Biochemist: The target is a carboxypeptidase regulatory-like domain-containing protein from a Flavobacteriales bacterium, possibly just one domain of it, and the binder is a nanobody.

Target: MKKYVTGALVMGVLFSACEKEPGVGGKAEIRGHVYTVEYDDFTEQPTGVAYYTPEHRVYIVYGDNDHFDDDTRTGPDGEFRFSWLRKGSYRVFTYSECHPDSCDSGVKEVRFSVEIEDRKEVRELPDLVIENW

Starting nanobody: QVQLQESGGGLVQAGGSLRLSCAASGTTRPIIYAGWYRQAPGKEREFVATITIGGSTLYADSVKGRFTISRDNAKNTVYLQMNSLKPEDTAVYYCAVDLTPYGEYEYWGQGTQVTVSS

In silico complex, binder last:
């Protein structure tokens, strides 16, 4: 399932279509991979199984927004991308399971902040490493 | 087994409000990602709003400023407050949730009808 809400965000900048706000309307791209490390919750140790994770939901925040602005799912190789970005600040995040002893909800956020400085930049993030308990 | 129960639909005049609820039962796992979708007769199902376990939200442009998605984690329930309703909001509204960080919407509700009359 694809969610692309950039049409509305693009329309929201009609008078300022060439402004330097973060968001869709440019030529830059942010991409990366989601990588799962499996844990045995009984032993609390890694099992030795790890893999790039398909169909994992990844979110992007434009600038200083206190909500996400778009999301995508990783492909068969665990890769995600957010394309057509303008220069500016972004945060990319996903959710990971975590052991209950280290987080109350059983879920934690894994994130990177990134600054896109070049109009045609293709930025590869470090792997978003998540845990499966 | 996990079940989703939507409620709160009905008939309302244009300009009115409704609040939809989607309660997950049969699990102790928290809702990681939840969304509301809608389908009008003869049209494809379309995205309305989502909320994550961290409280982050996203709205379709057609509902921004009028609809508010929220959650009550103690009740494992997601809500859609729909204000300033228009006839074009008429549709069957579906709740969908993930109980894992994977983004495939593991569970869907049966749908609740919202009808907005002129």

How does the starting design sit?

Structural biologist: The calculation finds no convincing placement for it. All the structures and outcomes we discuss are predictions, and none is a measurement. Residues are numbered sequentially along each chain, without an antibody scheme.

Biochemist: What does D98E, in the nanobody's CDR3, do?

Structural biologist: It is expected to help greatly. The nanobody now settles on the target, with E98 forming salt bridges to the target's R57 and R73. Glutamate is one methylene longer than aspartate, which may make both arginines easier to reach. This becomes the working design.

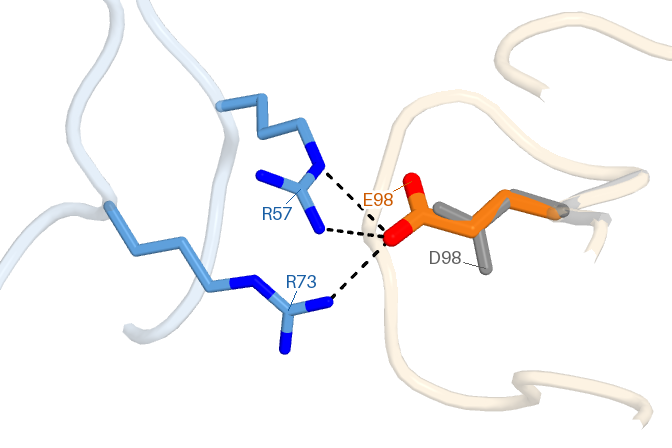
D98E beside target R57 and R73, with the old side chain gray, the new one orange and target residues blue. Here and below, any dashes link polar atoms that lie close in one sampled model; the description keeps to bonds found in a majority of the models.

Biochemist: And Y33E, in CDR1?

Structural biologist: The calculation disfavors it. The tyrosine lies against target R57 and Y59. Glutamate keeps both contacts and adds a salt bridge to R57 and a hydrogen bond to Y59, so the contacts alone don't explain the result. Y33 stays.

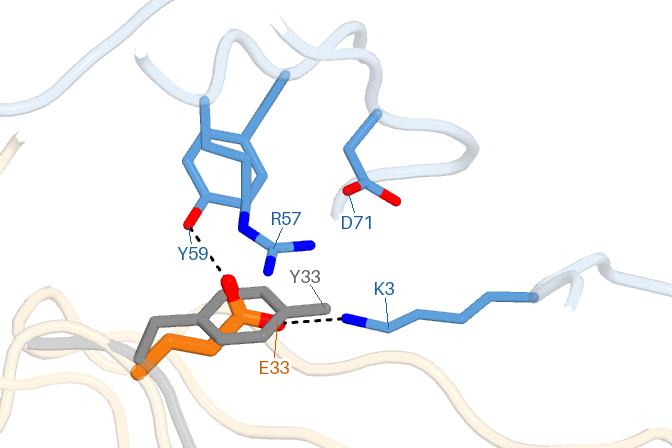
Y33E with target R57, Y59 and D71.

Biochemist: What about S56D in CDR2, together with E98D?

Structural biologist: That pair is expected to hurt. D56 still rests on target F68 but loses the serine's hydrogen bond to its backbone. D98 retains both salt bridges, so aspartate can reach the arginines here. The missing hydrogen bond may matter, but the two effects can't be separated.

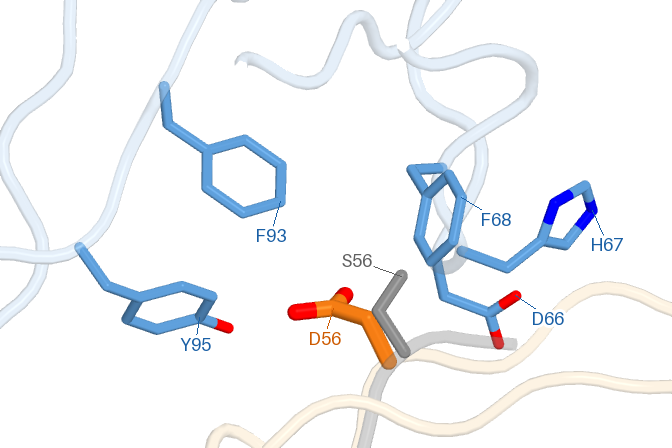
S56D with target H67, F68 and Y95.

Biochemist: Next is P30T in CDR1, with T52R in CDR2.

Structural biologist: Strongly disfavored, and no reliable pose remains. The nanobody's P30 only grazes target S105, whereas its T52 nestles against target Y59, F68 and Y95 and hydrogen-bonds to Y95. Arginine may be too large for that aromatic cluster, though this step doesn't isolate it.

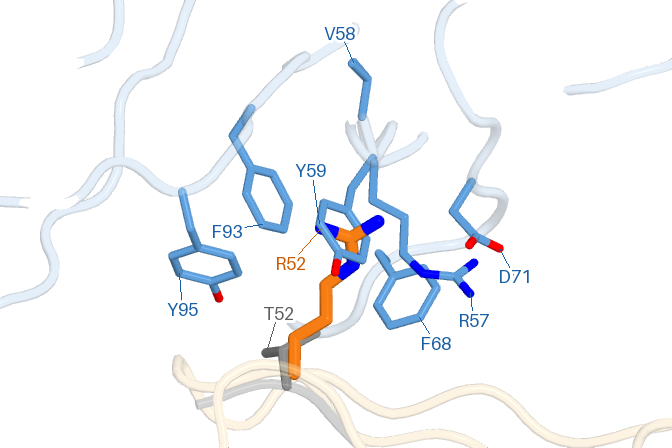
T52R, laid onto the earlier design's pose, with target Y59, F68 and Y95.

Biochemist: How do L58D in CDR2 and E106D in CDR3 fare?

Structural biologist: They are expected to hurt badly, leaving the placement uncertain. L58 lies against target F68 and D69, and E106 forms salt bridges with target R57 and R73. One mutation puts an acid beside an acid and the other shortens a bridging side chain, so either could be responsible.

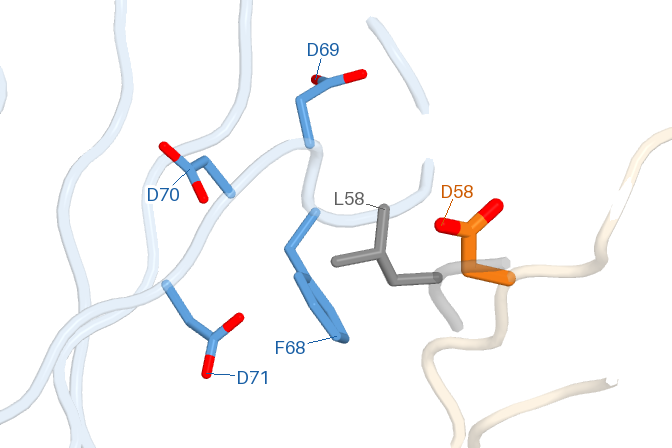
L58D with target F68, D69, D70 and D71.

Biochemist: What happens with Y33K?

Structural biologist: The calculation weighs heavily against it and can no longer place the nanobody. A slender lysine may be a poor substitute for the ring's broad contact with target R57 and Y59, but there is no trustworthy pose to check that against.

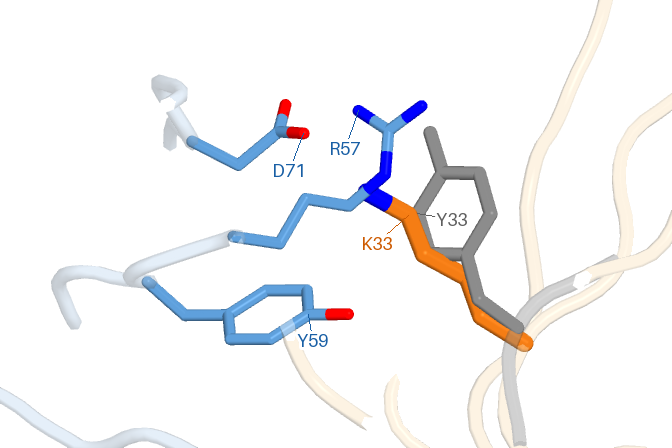
Y33K, laid onto the earlier design's pose, with target R57, Y59 and D71.

Biochemist: And E98Q with P101R, both in CDR3?

Structural biologist: These are strongly disfavored too, with no dependable pose. Glutamine lacks the charge that pairs E98 with target R57 and R73. The other mutation replaces a rigid proline that touches target E97 and makes a backbone hydrogen bond to target H56. Both are plausible costs.

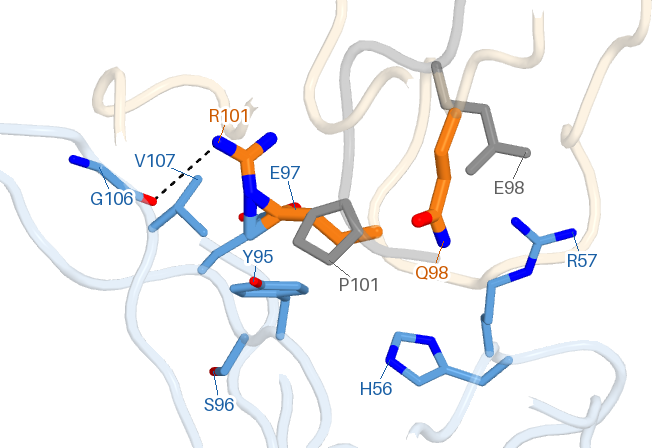
P101R and E98Q with target H56, R57 and E97.

Biochemist: In CDR2, what do I53T and G54P do together?

Structural biologist: They are expected to do considerable harm, and the pose becomes unresolved. I53 provides a hydrophobic surface for target Y95 and V107, while the backbone of G54 hydrogen-bonds to Y95. Threonine is smaller and more polar, and proline restricts the backbone and removes its NH. Either could unsettle this patch.

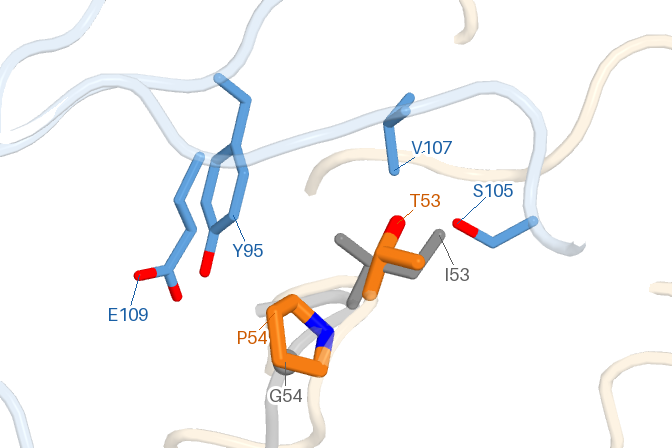
I53T and G54P with target Y95, S105 and V107.

Biochemist: How about T52V with L58Y?

Structural biologist: The pair is disfavored. Valine has nearly threonine's shape and still touches target Y59, F68 and Y95, but without a hydroxyl it loses the hydrogen bond to Y95. Y58 contacts target F68 and D69 as leucine does. That points toward the hydroxyl, without clearing the tyrosine.

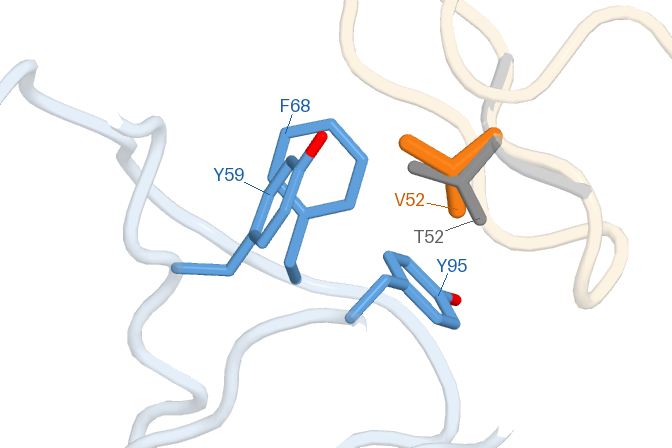
T52V with target Y59, F68 and Y95.

Biochemist: And Y33V with L58I?

Structural biologist: This combination is expected to hurt a great deal, and yields no credible pose. Valine offers target R57 and Y59 much less surface than tyrosine, and isoleucine branches closer to the backbone than the leucine against target F68 and D69. Shape may matter at either position.

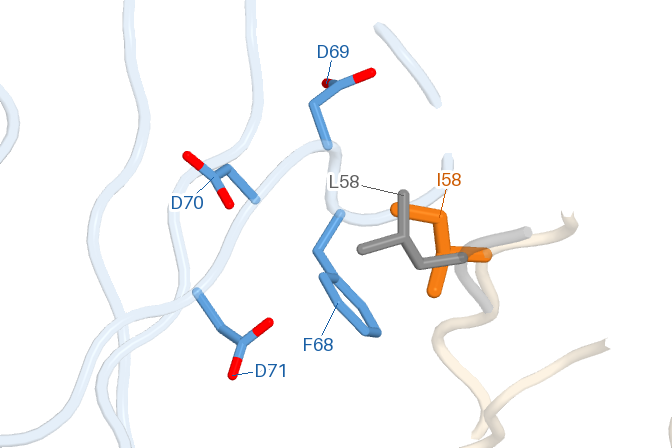
L58I with target F68, D69, D70 and D71.

Biochemist: What comes of T100M and G103N, in CDR3?

Structural biologist: The calculation favors them. T100 has no consistent target contact, whereas the longer methionine reaches target E97 and V107. G103 brushes target E55 and R73, while N103 makes no lasting contact. The pose shifts: the nanobody's E98 now also lies against target R57, its I32 leaves target V107, and its P101 loses the backbone hydrogen bond to target H56. Methionine's packing is a plausible reason for the gain, though it isn't isolated. Both mutations join the working design.

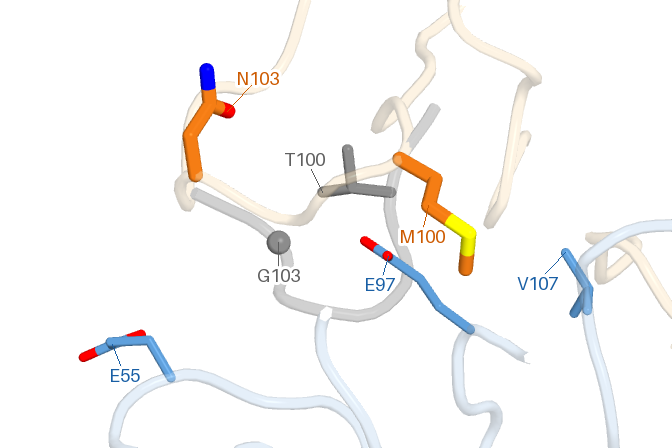
T100M and G103N with target E55, E97 and V107.

Biochemist: Staying in CDR3, what about Y102P?

Structural biologist: It is heavily disfavored, and the nanobody loses its defined placement. Y102 rests on target E55 and hydrogen-bonds to both the E55 backbone and target R73. Proline has neither the reach nor the hydroxyl, and may also distort the loop.

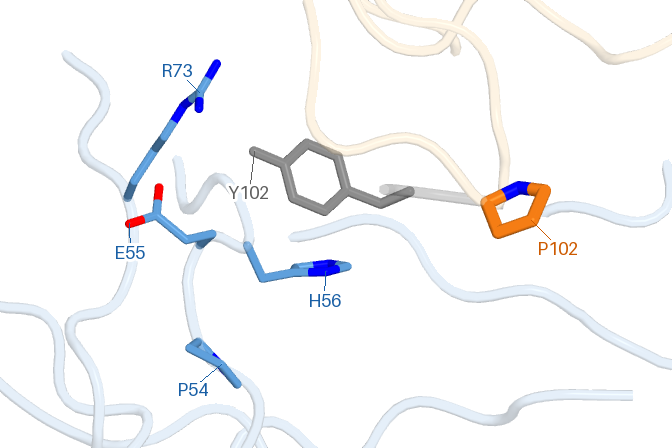
Y102P, laid onto the earlier design's pose, with target E55, H56 and R73.

Biochemist: What does T52R do on its own?

Structural biologist: It is expected to hurt severely, again without a reliable pose. So in this working design arginine alone is enough, presumably because a long, charged side chain can't fit where threonine sits among target Y59, F68 and Y95.

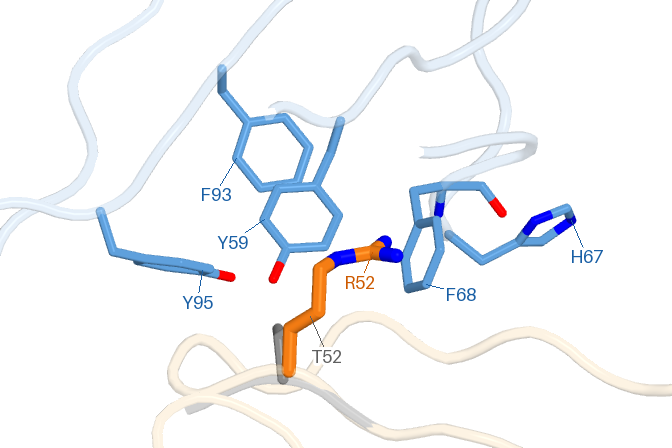
T52R, laid onto the earlier design's pose, with target Y59, F68, F93 and Y95.

Biochemist: And T50V, in CDR2, combined with Y102P?

Structural biologist: The calculation strongly disfavors the pair and finds no settled pose. T50 only skims target F68. Since Y102P alone, which gives up the contacts with target E55 and R73, does much the same, we learn little about the valine.

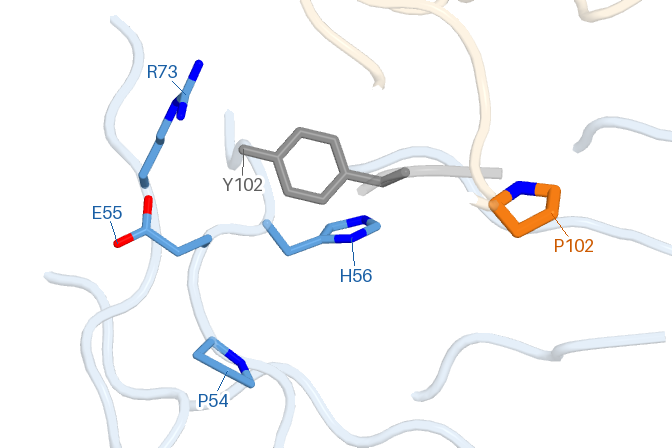
Y102P, laid onto the earlier design's pose, with target P54, E55, H56 and R73.

Biochemist: How does G54V fare?

Structural biologist: It is expected to hurt substantially. Valine touches target Y95, but glycine's backbone hydrogen bond to that residue is gone. Elsewhere, the nanobody's Y102 gains contact with target H56 and its E104 a backbone hydrogen bond to target R73, while its E98 stops packing against target R57. I infer that the CDR2 turn needs glycine's backbone freedom, which also fits the step containing G54P.

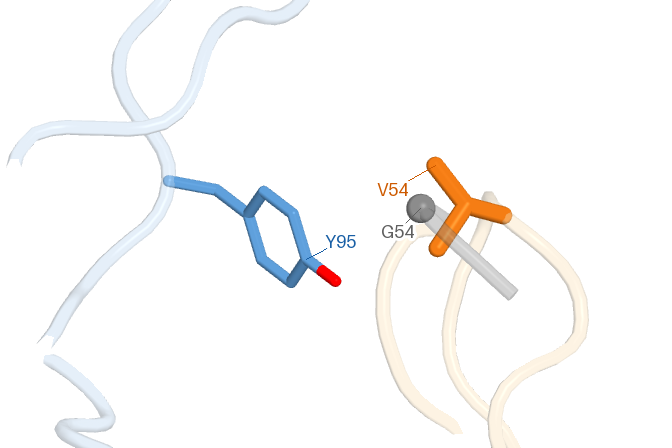
G54V with target Y95.

Biochemist: What about Y33R with T50V?

Structural biologist: That pair is favored by the calculation. Like tyrosine, R33 lies against target R57, and it now hydrogen-bonds to target Y59 and forms a salt bridge with target D71. Those bonds may offset having two positive charges close together. Arginine's flat guanidinium group can stack and donate several hydrogen bonds, which might distinguish it from lysine. V50 sits more fully against target F68 than threonine does, and the nanobody's P30 gains contact with target V107. Neither mutation can take sole credit, and both enter the working design.

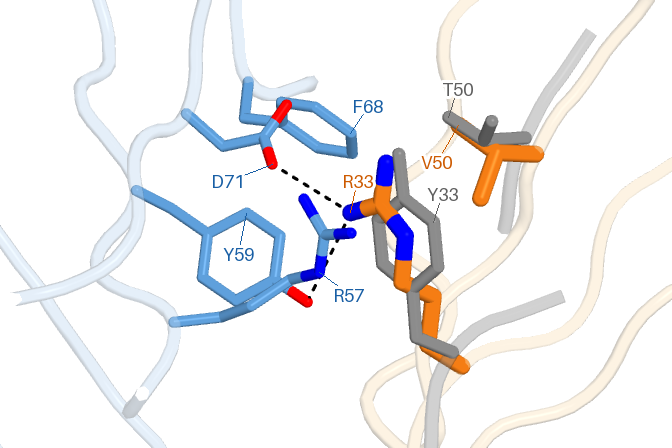
Y33R and T50V with target R57, Y59, F68 and D71.

Biochemist: And Y102P with N103G?

Structural biologist: They are expected to hurt greatly, with no clear placement left. In this working design Y102 lies against target H56 and R57, and N103 has no persistent contact. Restoring glycine next door does not make proline acceptable, which suggests again that the tyrosine or its backbone shape matters.

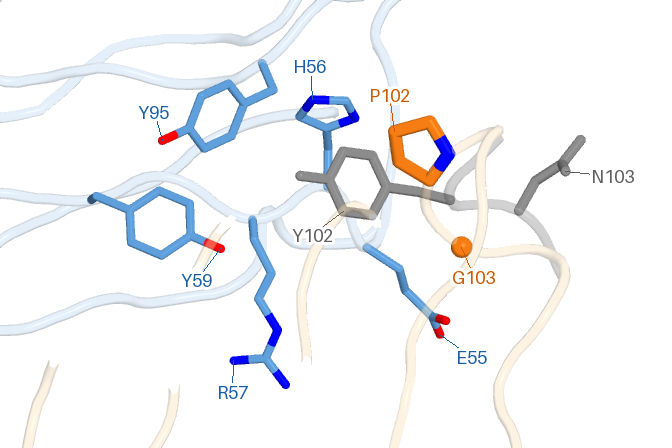
Y102P and N103G, laid onto the earlier design's pose, with target E55, H56 and R57.

Biochemist: Which design comes out best overall?

Structural biologist: The one carrying Y33R, T50V, D98E, T100M and G103N. It is strongly favored over the start, although its predicted interface is only moderately confident and real binding is unknown.

Final nanobody: QVQLQESGGGLVQAGGSLRLSCAASGTTRPIIRAGWYRQAPGKEREFVAVITIGGSTLYADSVKGRFTISRDNAKNTVYLQMNSLKPEDTAVYYCAVELMPYNEYEYWGQGTQVTVSS

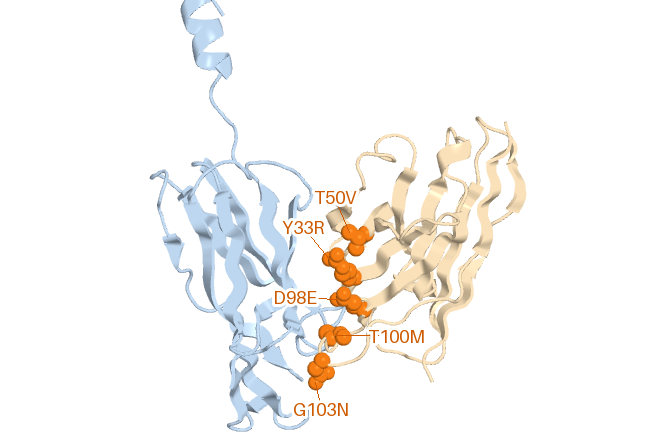
The whole final complex, with the target pale blue, the nanobody pale orange and side chains that differ from the start as orange spheres.

Biochemist: So what does this target want from a binder?

Structural biologist: The predictions favor covering a site made mostly of strands, with three kinds of chemistry. The target's R57 and R73 suit an acid at nanobody position 98, preferably glutamate, the clearest gain from a single mutation. Beside them, arginine at nanobody position 33 reaches target Y59 and D71, though it is favored only in company with V50.

The target's aromatic Y59, F68 and Y95 suit a close-fitting CDR2: small, hydroxyl-bearing T52 and S56, glycine at 54, and hydrophobic V50, I53 and L58. Target V107 takes nonpolar contact from the nanobody's P30, I32, I53 and M100, while the nanobody's Y102 covers target H56 and R57.

In the nanobody, the predictions argue against arginine at 52, valine at 54, proline at 102, and glutamate or lysine at 33. With less certainty, since the evidence comes from paired mutations, they also discourage neutralizing E98, shortening E106, or placing acids at 56 and 58.